The starting design was a 120-residue nanobody modelled against a DNA-binding Lrp family transcriptional regulator from Rhizobiaceae, or possibly one domain of that protein. Every structure and outcome here is a computational prediction, and none comes from an assay.

Target: MKPIFVQLQCAPGKTYEVADAIYKKEIVSEMYSTSGDYDLLIKVYVEEGEDIGKFINDNIATVPGISRSLTTLTFNAF

Starting nanobody: QVQLQESGGGLVQAGGSLRLSCAASGRTSSIKSMAWFRQTPGKEREFVAAISLDKPLILYADSVKGRLTISRGNAKNTVSLQMNVLKPDDTAVYYCAASSEFLPSDADYWGQGTQVTVSS

Predicted complex (target, then binder):
């Protein structure tokens, strides 16, 4: 398994509801409130060869209250 | 079966600091998260911060980011809320909450609350 990182920008006042919905998907390894342009940083482990686009669509994009998302893939750990 | 006891509330001038504490006692083995909520008279209870006891998960309400910090206390099943640069708008009863899930819409257990009053 390898980690991916997702940053979420939430609609004003919706960060708690978004975080709760994401947590209930039971996919999150780590989740933090962040400052700056994004509100949440989450870490998710995915299987090698998994369709990342479908994974994001099924688990993240379906959650109401998300304004923007940015997915960062990882390759090899150093 | 779980009792939550808040402490550390009081009166403070604007710009000041307070540290709240909450300890869980009783049958605490099912508790996975603890949180702080606050309420002013005539308004709904508002989420402040949550921390997982078993995973690296921490969440803050947008209105308190950078000023309030939730952390694990020294004792088992204890959390603290460090409140800095307090404003009159932070005046509320602060409730400790505990749950078998990280971010419950409806926590399993609630404390009695501790009053925080911020004077201008």
């Amino acid at each position: 398994m390898k980690p991916i990182f997702v940053q979420l920008q939430c609609a004003p006042g919706k960060t708690y509801e978004v975080a709760d919905a994401i947590y209930k998907k039971e996919i999150v390894s780590e989740m933090y409130s962040t400052s700056g342009d994004y509100d949440l940083l989450i870490k998710v482990y995915v299987e090698e060869g998994e369709d990342i686009g479908k994974f994001i669509n099924d688990n993240i994009a379906t959650v109401p209250g998300i304004s923007r998302s940015l997915t960062t893939l990882t390759f090899n750990a150093f | 079966q779980v009792q939550l006891q808040e402490s550390g509330g009081g009166l403070v001038q604007a710009g000041g600091s307070l540290r709240l504490s909450c300890a869980a006692s009783g049958r605490t083995s099912s508790i996975k998260s603890m949180a702080w909520f606050r309420q002013t008279p005539g308004k709904e209870r508002e989420f402040v911060a949550a921390i997982s006891l078993d995973k690296p998960l921490i969440l803050y309400a947008d209105s308190v980011k950078g000023r309030l910090t939730i952390s694990r206390g020294n004792a088992k099943n204890t959390v603290s809320l460090q409140m800095n640069v307090l404003k009159p708008d932070d005046t509320a009863v602060y409730y400790c909450a505990a749950s078998s899930e990280f971010l419950p819409s409806d926590a399993d257990y609630w404390g009695q609350g501790t009053q925080v009053t911020v004077s201008s």

Residues are numbered sequentially along each chain, without an antibody numbering scheme. The nanobody's CDR2 lay along a target strand, where its P56 and I58 made backbone hydrogen bonds with the target's M31 and, for I58, S33. Its L57 and L59, framework F47, and CDR3 residues F102 and L103 covered a neighbouring target helix bearing Y16, A19, D20 and Y23. At one edge, framework K65 formed a salt bridge with the target's D39.

All changes were in the nanobody. Each mutant was built on and compared with the reference, meaning the best design up to that point.

## Mutant 1: L57Y/F102Q

The nanobody's L57 rested against the target's Y23, E30 and M31, and its F102 shared Y23 and M31. Changing both was predicted to weaken binding. No reliable pose emerged. Extra bulk at 57 or lost aromatic packing at 102 could have been responsible.

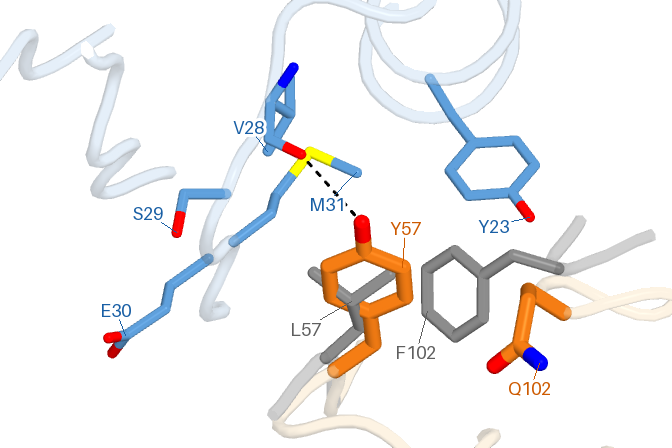
L57Y/F102Q beside target Y23, E30 and M31, with old side chains gray, new ones orange and target residues blue. Dashes in these pictures mark polar contacts in a single prediction; only those that persist from model to model count as bonds in the text.

## Mutant 2: L103N

In CDR3, L103 lay across Y16, A19 and D20 of the target helix. Asparagine here was predicted to weaken binding, and the model could not place the mutant with confidence. A shorter, polar amide probably made a poor cover for the tyrosine ring and alanine methyl.

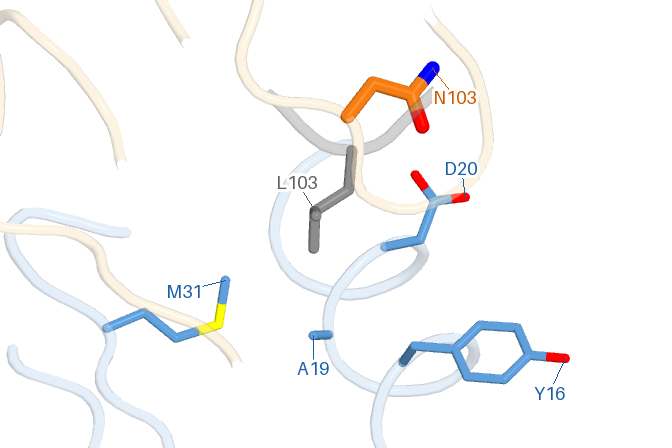
L103N with target Y16, A19, D20 and M31.

## Mutant 3: L59W/P104Y

L59 touched the target's Y16 and A19, while the backbone of P104 hydrogen-bonded to that same tyrosine. The prediction for the pair was weaker binding, with no dependable pose. Two large rings may have crowded the target around Y16, though neither was tested alone.

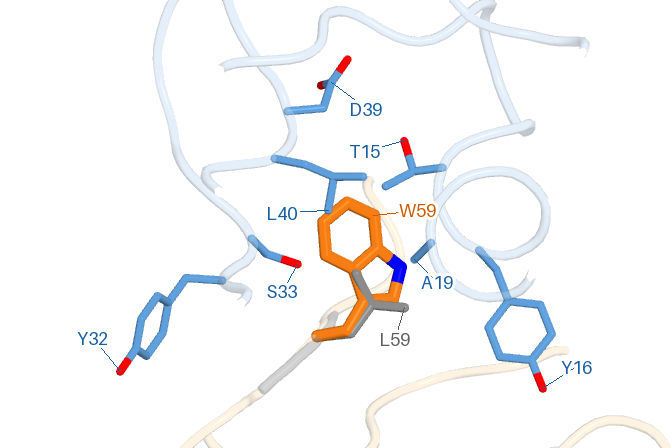
L59W laid onto the earlier design's pose, near target Y16, A19 and L40.

## Mutant 4: L59T

This change replaced the leucine against the target's Y16 and A19 with a smaller, branched residue carrying a hydroxyl. Predicted binding weakened, and the pose was uncertain. A hydroxyl in these largely nonpolar surroundings may have given up water without finding a hydrogen-bond partner.

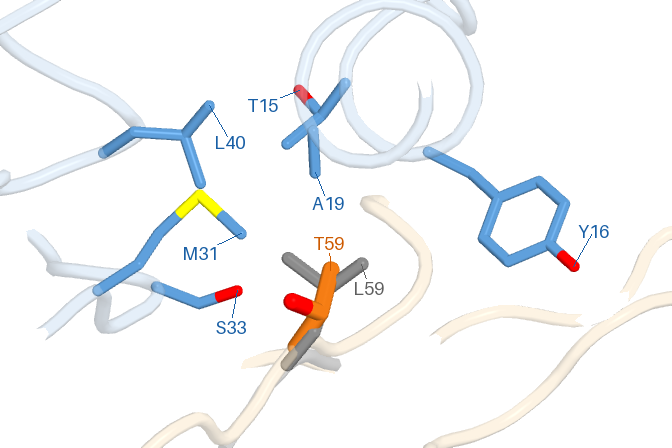
L59T among target Y16, A19, M31 and L40.

## Mutant 5: L57W/I58Q

L57 sat on the target's Y23, E30 and M31, and I58 paired through its backbone with target M31 and S33. The double change was predicted to weaken binding and gave no trustworthy pose. Glutamine can make the same backbone bonds, so the cause may have been its polarity or the bulk of tryptophan.

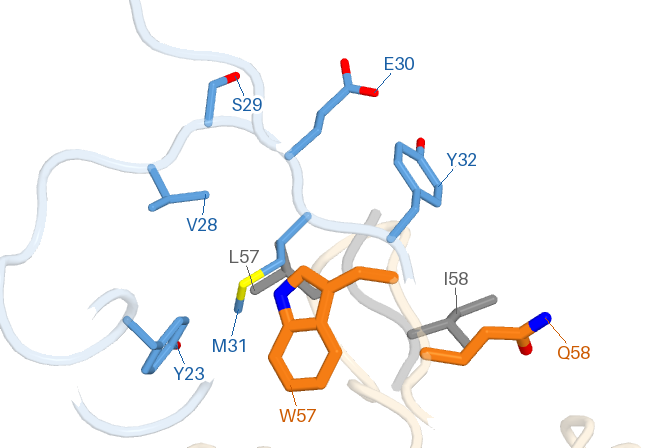
L57W/I58Q alongside target Y23 and the stretch from V28 to Y32.

## Mutant 6: L59V

Valine took the place of L59, the leucine touching the target's Y16 and A19. This was predicted to strengthen binding, and the mutant became the reference.

V59 kept A19 and traded Y16 for the target's M31 and L40, nestling between helix and sheet. Valine has nearly the shape of threonine, with a methyl in place of the hydroxyl. Their opposite results suggest that this spot favoured a side chain both compact and nonpolar.

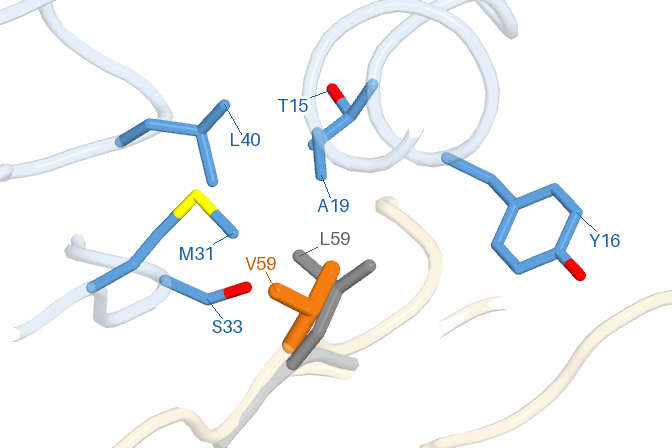
L59V with target Y16, A19, M31 and L40.

## Mutant 7: K55L/L103D

K55 only grazed the target's V28 and S29, whereas L103 packed against its Y16, A19 and D20. Together the changes were predicted to weaken binding sharply. No pose was convincing. Putting a carboxylate beside the target's acidic D20 was a plausible cause, although the loss of the lysine may also have mattered.

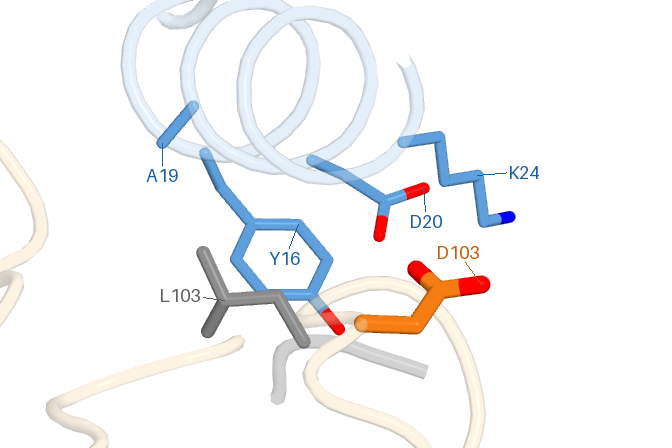
L103D laid onto the earlier design's pose, beside target Y16, A19, D20 and K24.

## Mutant 8: K55H/S105V

Both original residues made only light contact, K55 with the target's V28 and S29, and S105 with its Y16, D20 and K24. The mutant was predicted to bind much more weakly and had no settled pose. Such faint contacts do little to explain the drop, though valine would offer the nearby charges no hydroxyl.

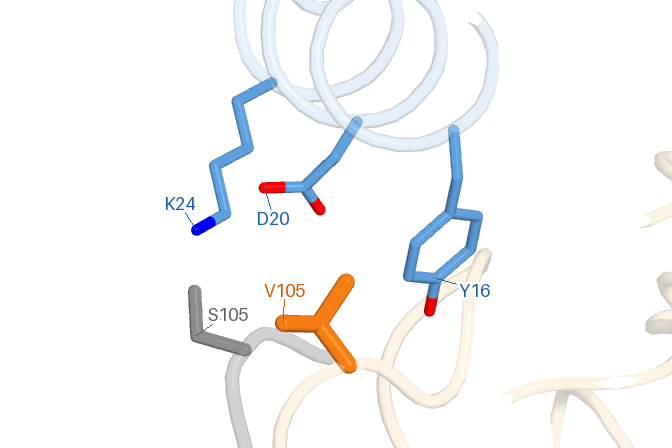
S105V near target Y16, D20 and K24.

## Mutant 9: I58F/E101T

I58 held the target's M31 and S33 through its backbone, and E101 brushed its Y23 and K24. These changes were predicted to strengthen binding, and both joined V59 in the reference.

F58 preserved the backbone bonds and packed against the target's Y32. T101 just reached target D20 and Y23, while the nanobody's F102 lost touch with M31. Aromatic packing may have helped, as may removing a negative charge near D20, but the effects were not separated.

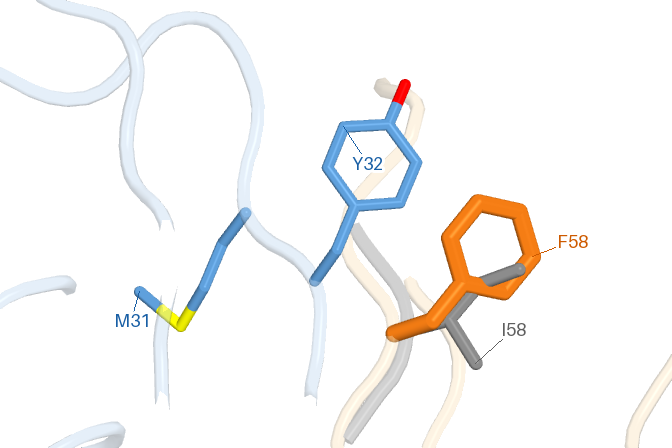
I58F next to target M31 and Y32.

## Mutant 10: L103F

An aromatic ring replaced the leucine lying on the target's Y16, A19 and D20. It was predicted to weaken binding. F103 still met Y16 and D20 but lost A19. Taken with the asparagine result, this suggested that leucine's shape mattered as well as its hydrophobicity.

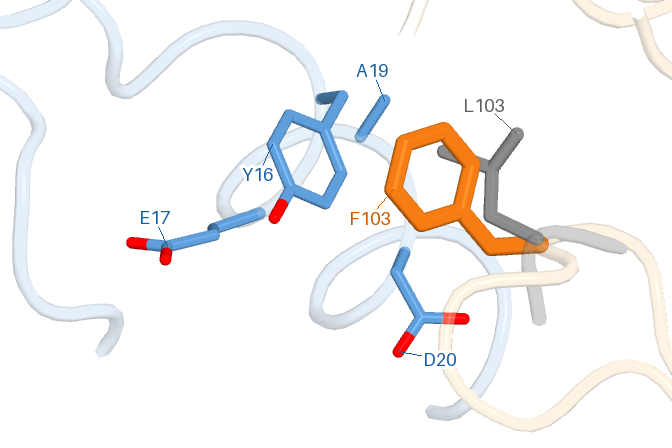
L103F against target Y16, E17, A19 and D20.

## Mutant 11: L57A/P104S

L57 contacted the target's Y23, E30 and M31, while P104 by now scarcely reached its Y16. Predicted binding was essentially unchanged, so the reference stayed.

A57 retained only Y23, and S104 had no consistent contact. However, the nanobody's S52 and K55 both settled against Y23, with S52 adding a hydrogen bond. These neighbours may have made up for the smaller side chain.

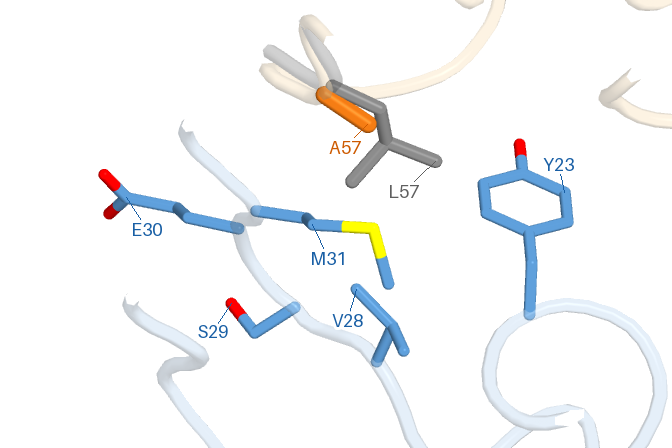
L57A with target Y23, E30 and M31.

## Mutant 12: F58I/V59L

F58 paired with the target strand and touched Y32, and V59 sat against target A19, M31 and L40. Restoring both starting residues was predicted to weaken binding greatly.

L59 returned to Y16 and A19, and the nanobody's F102 regained M31. I58 kept the backbone bonds and even touched Y32, so that contact did not require a ring. The clearest loss was the packing of position 59 on M31 and L40, consistent with mutant 6.

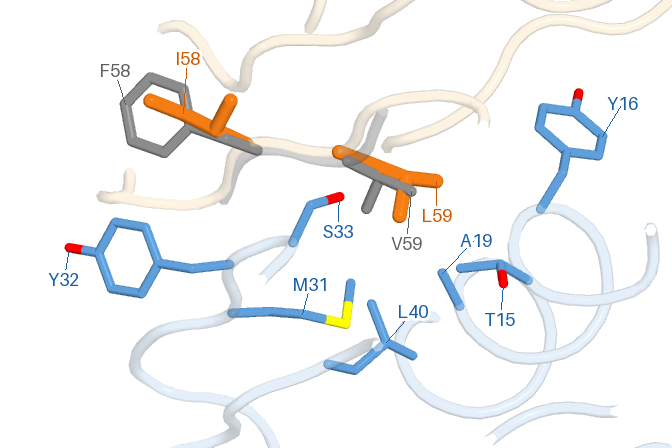
F58I/V59L with target Y16, A19, M31, Y32 and L40.

## Mutant 13: F102N

In the reference, F102 packed against the target's Y23. Swapping it for asparagine was predicted to weaken binding. N102 lay against target K24 instead, and leaving the tyrosine less covered may have been the cost.

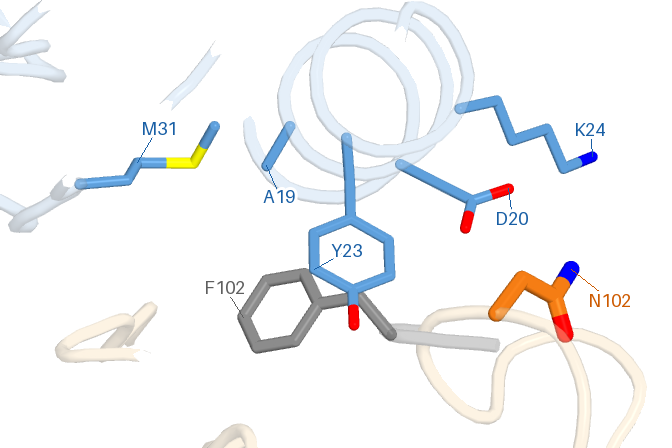
F102N near target D20, Y23 and K24.

## Mutant 14: L57P

Proline replaced the leucine that bridged the target's Y23, E30 and M31. The model predicted far weaker binding and found no reliable pose. Since alanine had been tolerated in mutant 11, lost bulk seemed an unlikely explanation. More probably, proline distorted the backbone between the nanobody's P56 and F58, both bonded to the target strand.

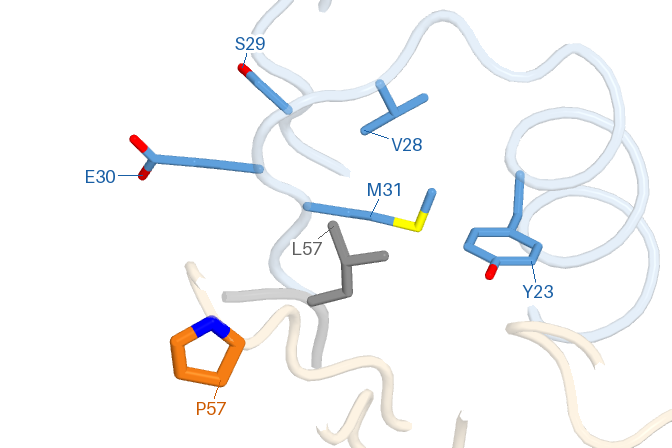
L57P laid onto the earlier design's pose, beside target Y23, E30 and M31.

## Mutant 15: L57Y/V59L

L57 touched the target's Y23, E30 and M31, and V59 its A19, M31 and L40. Enlarging both was predicted to weaken binding substantially.

Y57 kept the leucine's partners, reached target V28 and S29, and hydrogen-bonded to the V28 backbone. L59 shifted back to Y16 and A19, and the nanobody's F102 again met M31. A broader footprint at 57 did not rescue the mutant, which shared the loss of V59 with mutant 12.

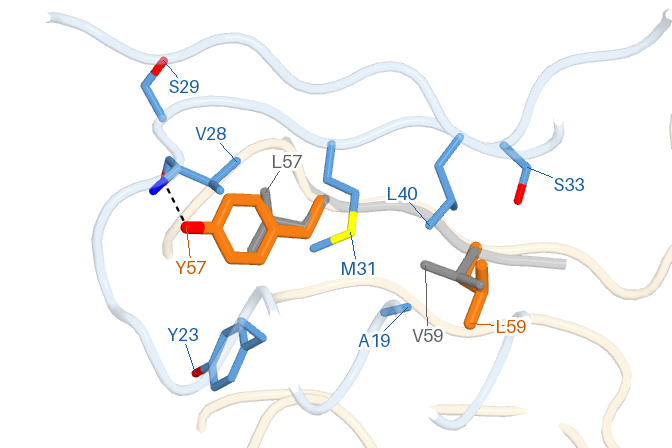
L57Y/V59L with target A19, Y23, V28, M31 and L40.

## Mutant 16: P56H/T101L

P56 packed on the target's E30 and made a backbone bond with M31, while T101 skimmed its D20 and Y23. This pair was predicted to weaken binding. H56 kept both interactions, and L101 had no persistent contact. The contacts leave the result largely unexplained, though proline's rigidity may have helped shape CDR2.

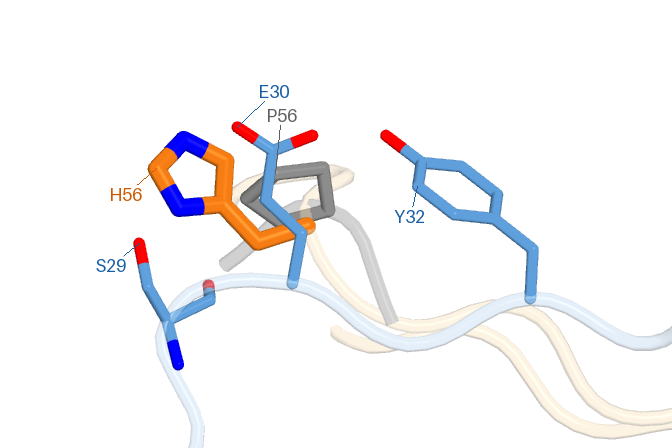
P56H beside target S29, E30 and Y32.

## Mutant 17: S33T/F102S

The nanobody's own S33, in CDR1, had no stable contact with the target, and its F102 leaned on target Y23. The two changes were predicted to strengthen binding markedly, making this mutant the reference.

T33 now packed against Y23, S102 lay against target K24, and the nanobody's L57 lost E30. Asparagine at 102 had also reached K24 yet fared worse, so that contact alone was unlikely to explain the gain. Threonine may have taken over covering Y23 while the small serine let CDR3 settle, but neither change was tested alone.

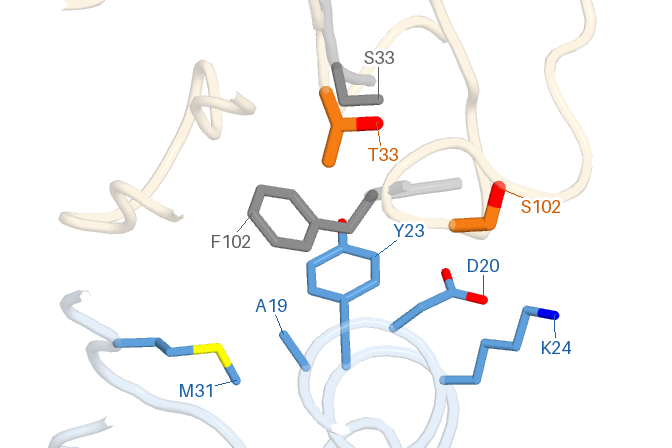
S33T/F102S with target D20, Y23, K24 and M31.

## What the predictions favour

Mutant 17 was the best design overall, carrying S33T/I58F/L59V/E101T/F102S. It had a confidently modelled interface and was predicted to bind far more strongly than the start.

Final nanobody: QVQLQESGGGLVQAGGSLRLSCAASGRTSSIKTMAWFRQTPGKEREFVAAISLDKPLFVYADSVKGRLTISRGNAKNTVSLQMNVLKPDDTAVYYCAASSTSLPSDADYWGQGTQVTVSS

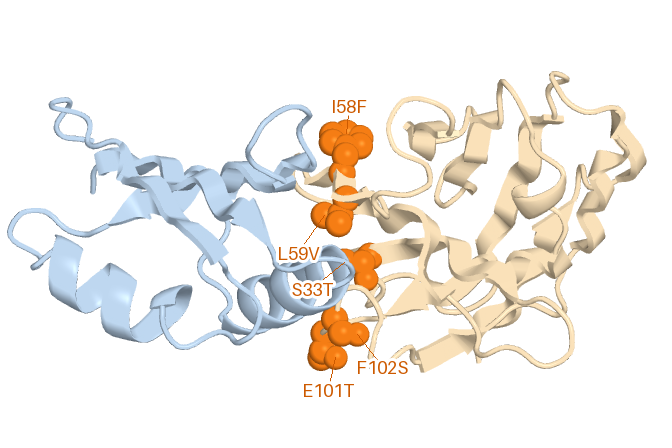
The final complex, with the target pale blue, the nanobody pale orange and side chains that differ from the start as orange spheres.

Along the target strand, the predictions favour an undistorted CDR2, with P56 and F58 making backbone bonds to target M31 and S33. Position 59 gave the clearest preference, for a compact, nonpolar valine against target A19 and M31. Leucine suited 57, although alanine was tolerated alongside P104S.

On the target helix, they favour leucine at 103 over A19, D20 and Y23, and the pairing of T33 with S102 against Y23 and K24. In the final model, the nanobody's S105 hydrogen-bonded to target Y16, D20 and K24, which argues for a small polar residue there. Framework F37 and F47 covered target Y16, Y60 met target S33, and K65 paired with target D39, though none of these was varied.

The changes to avoid are proline at 57, threonine or a return to leucine at 59, and asparagine or phenylalanine at 103. Large rings at 57 or 59 and an acid at 103 also look unfavourable, but they appeared only in double mutants.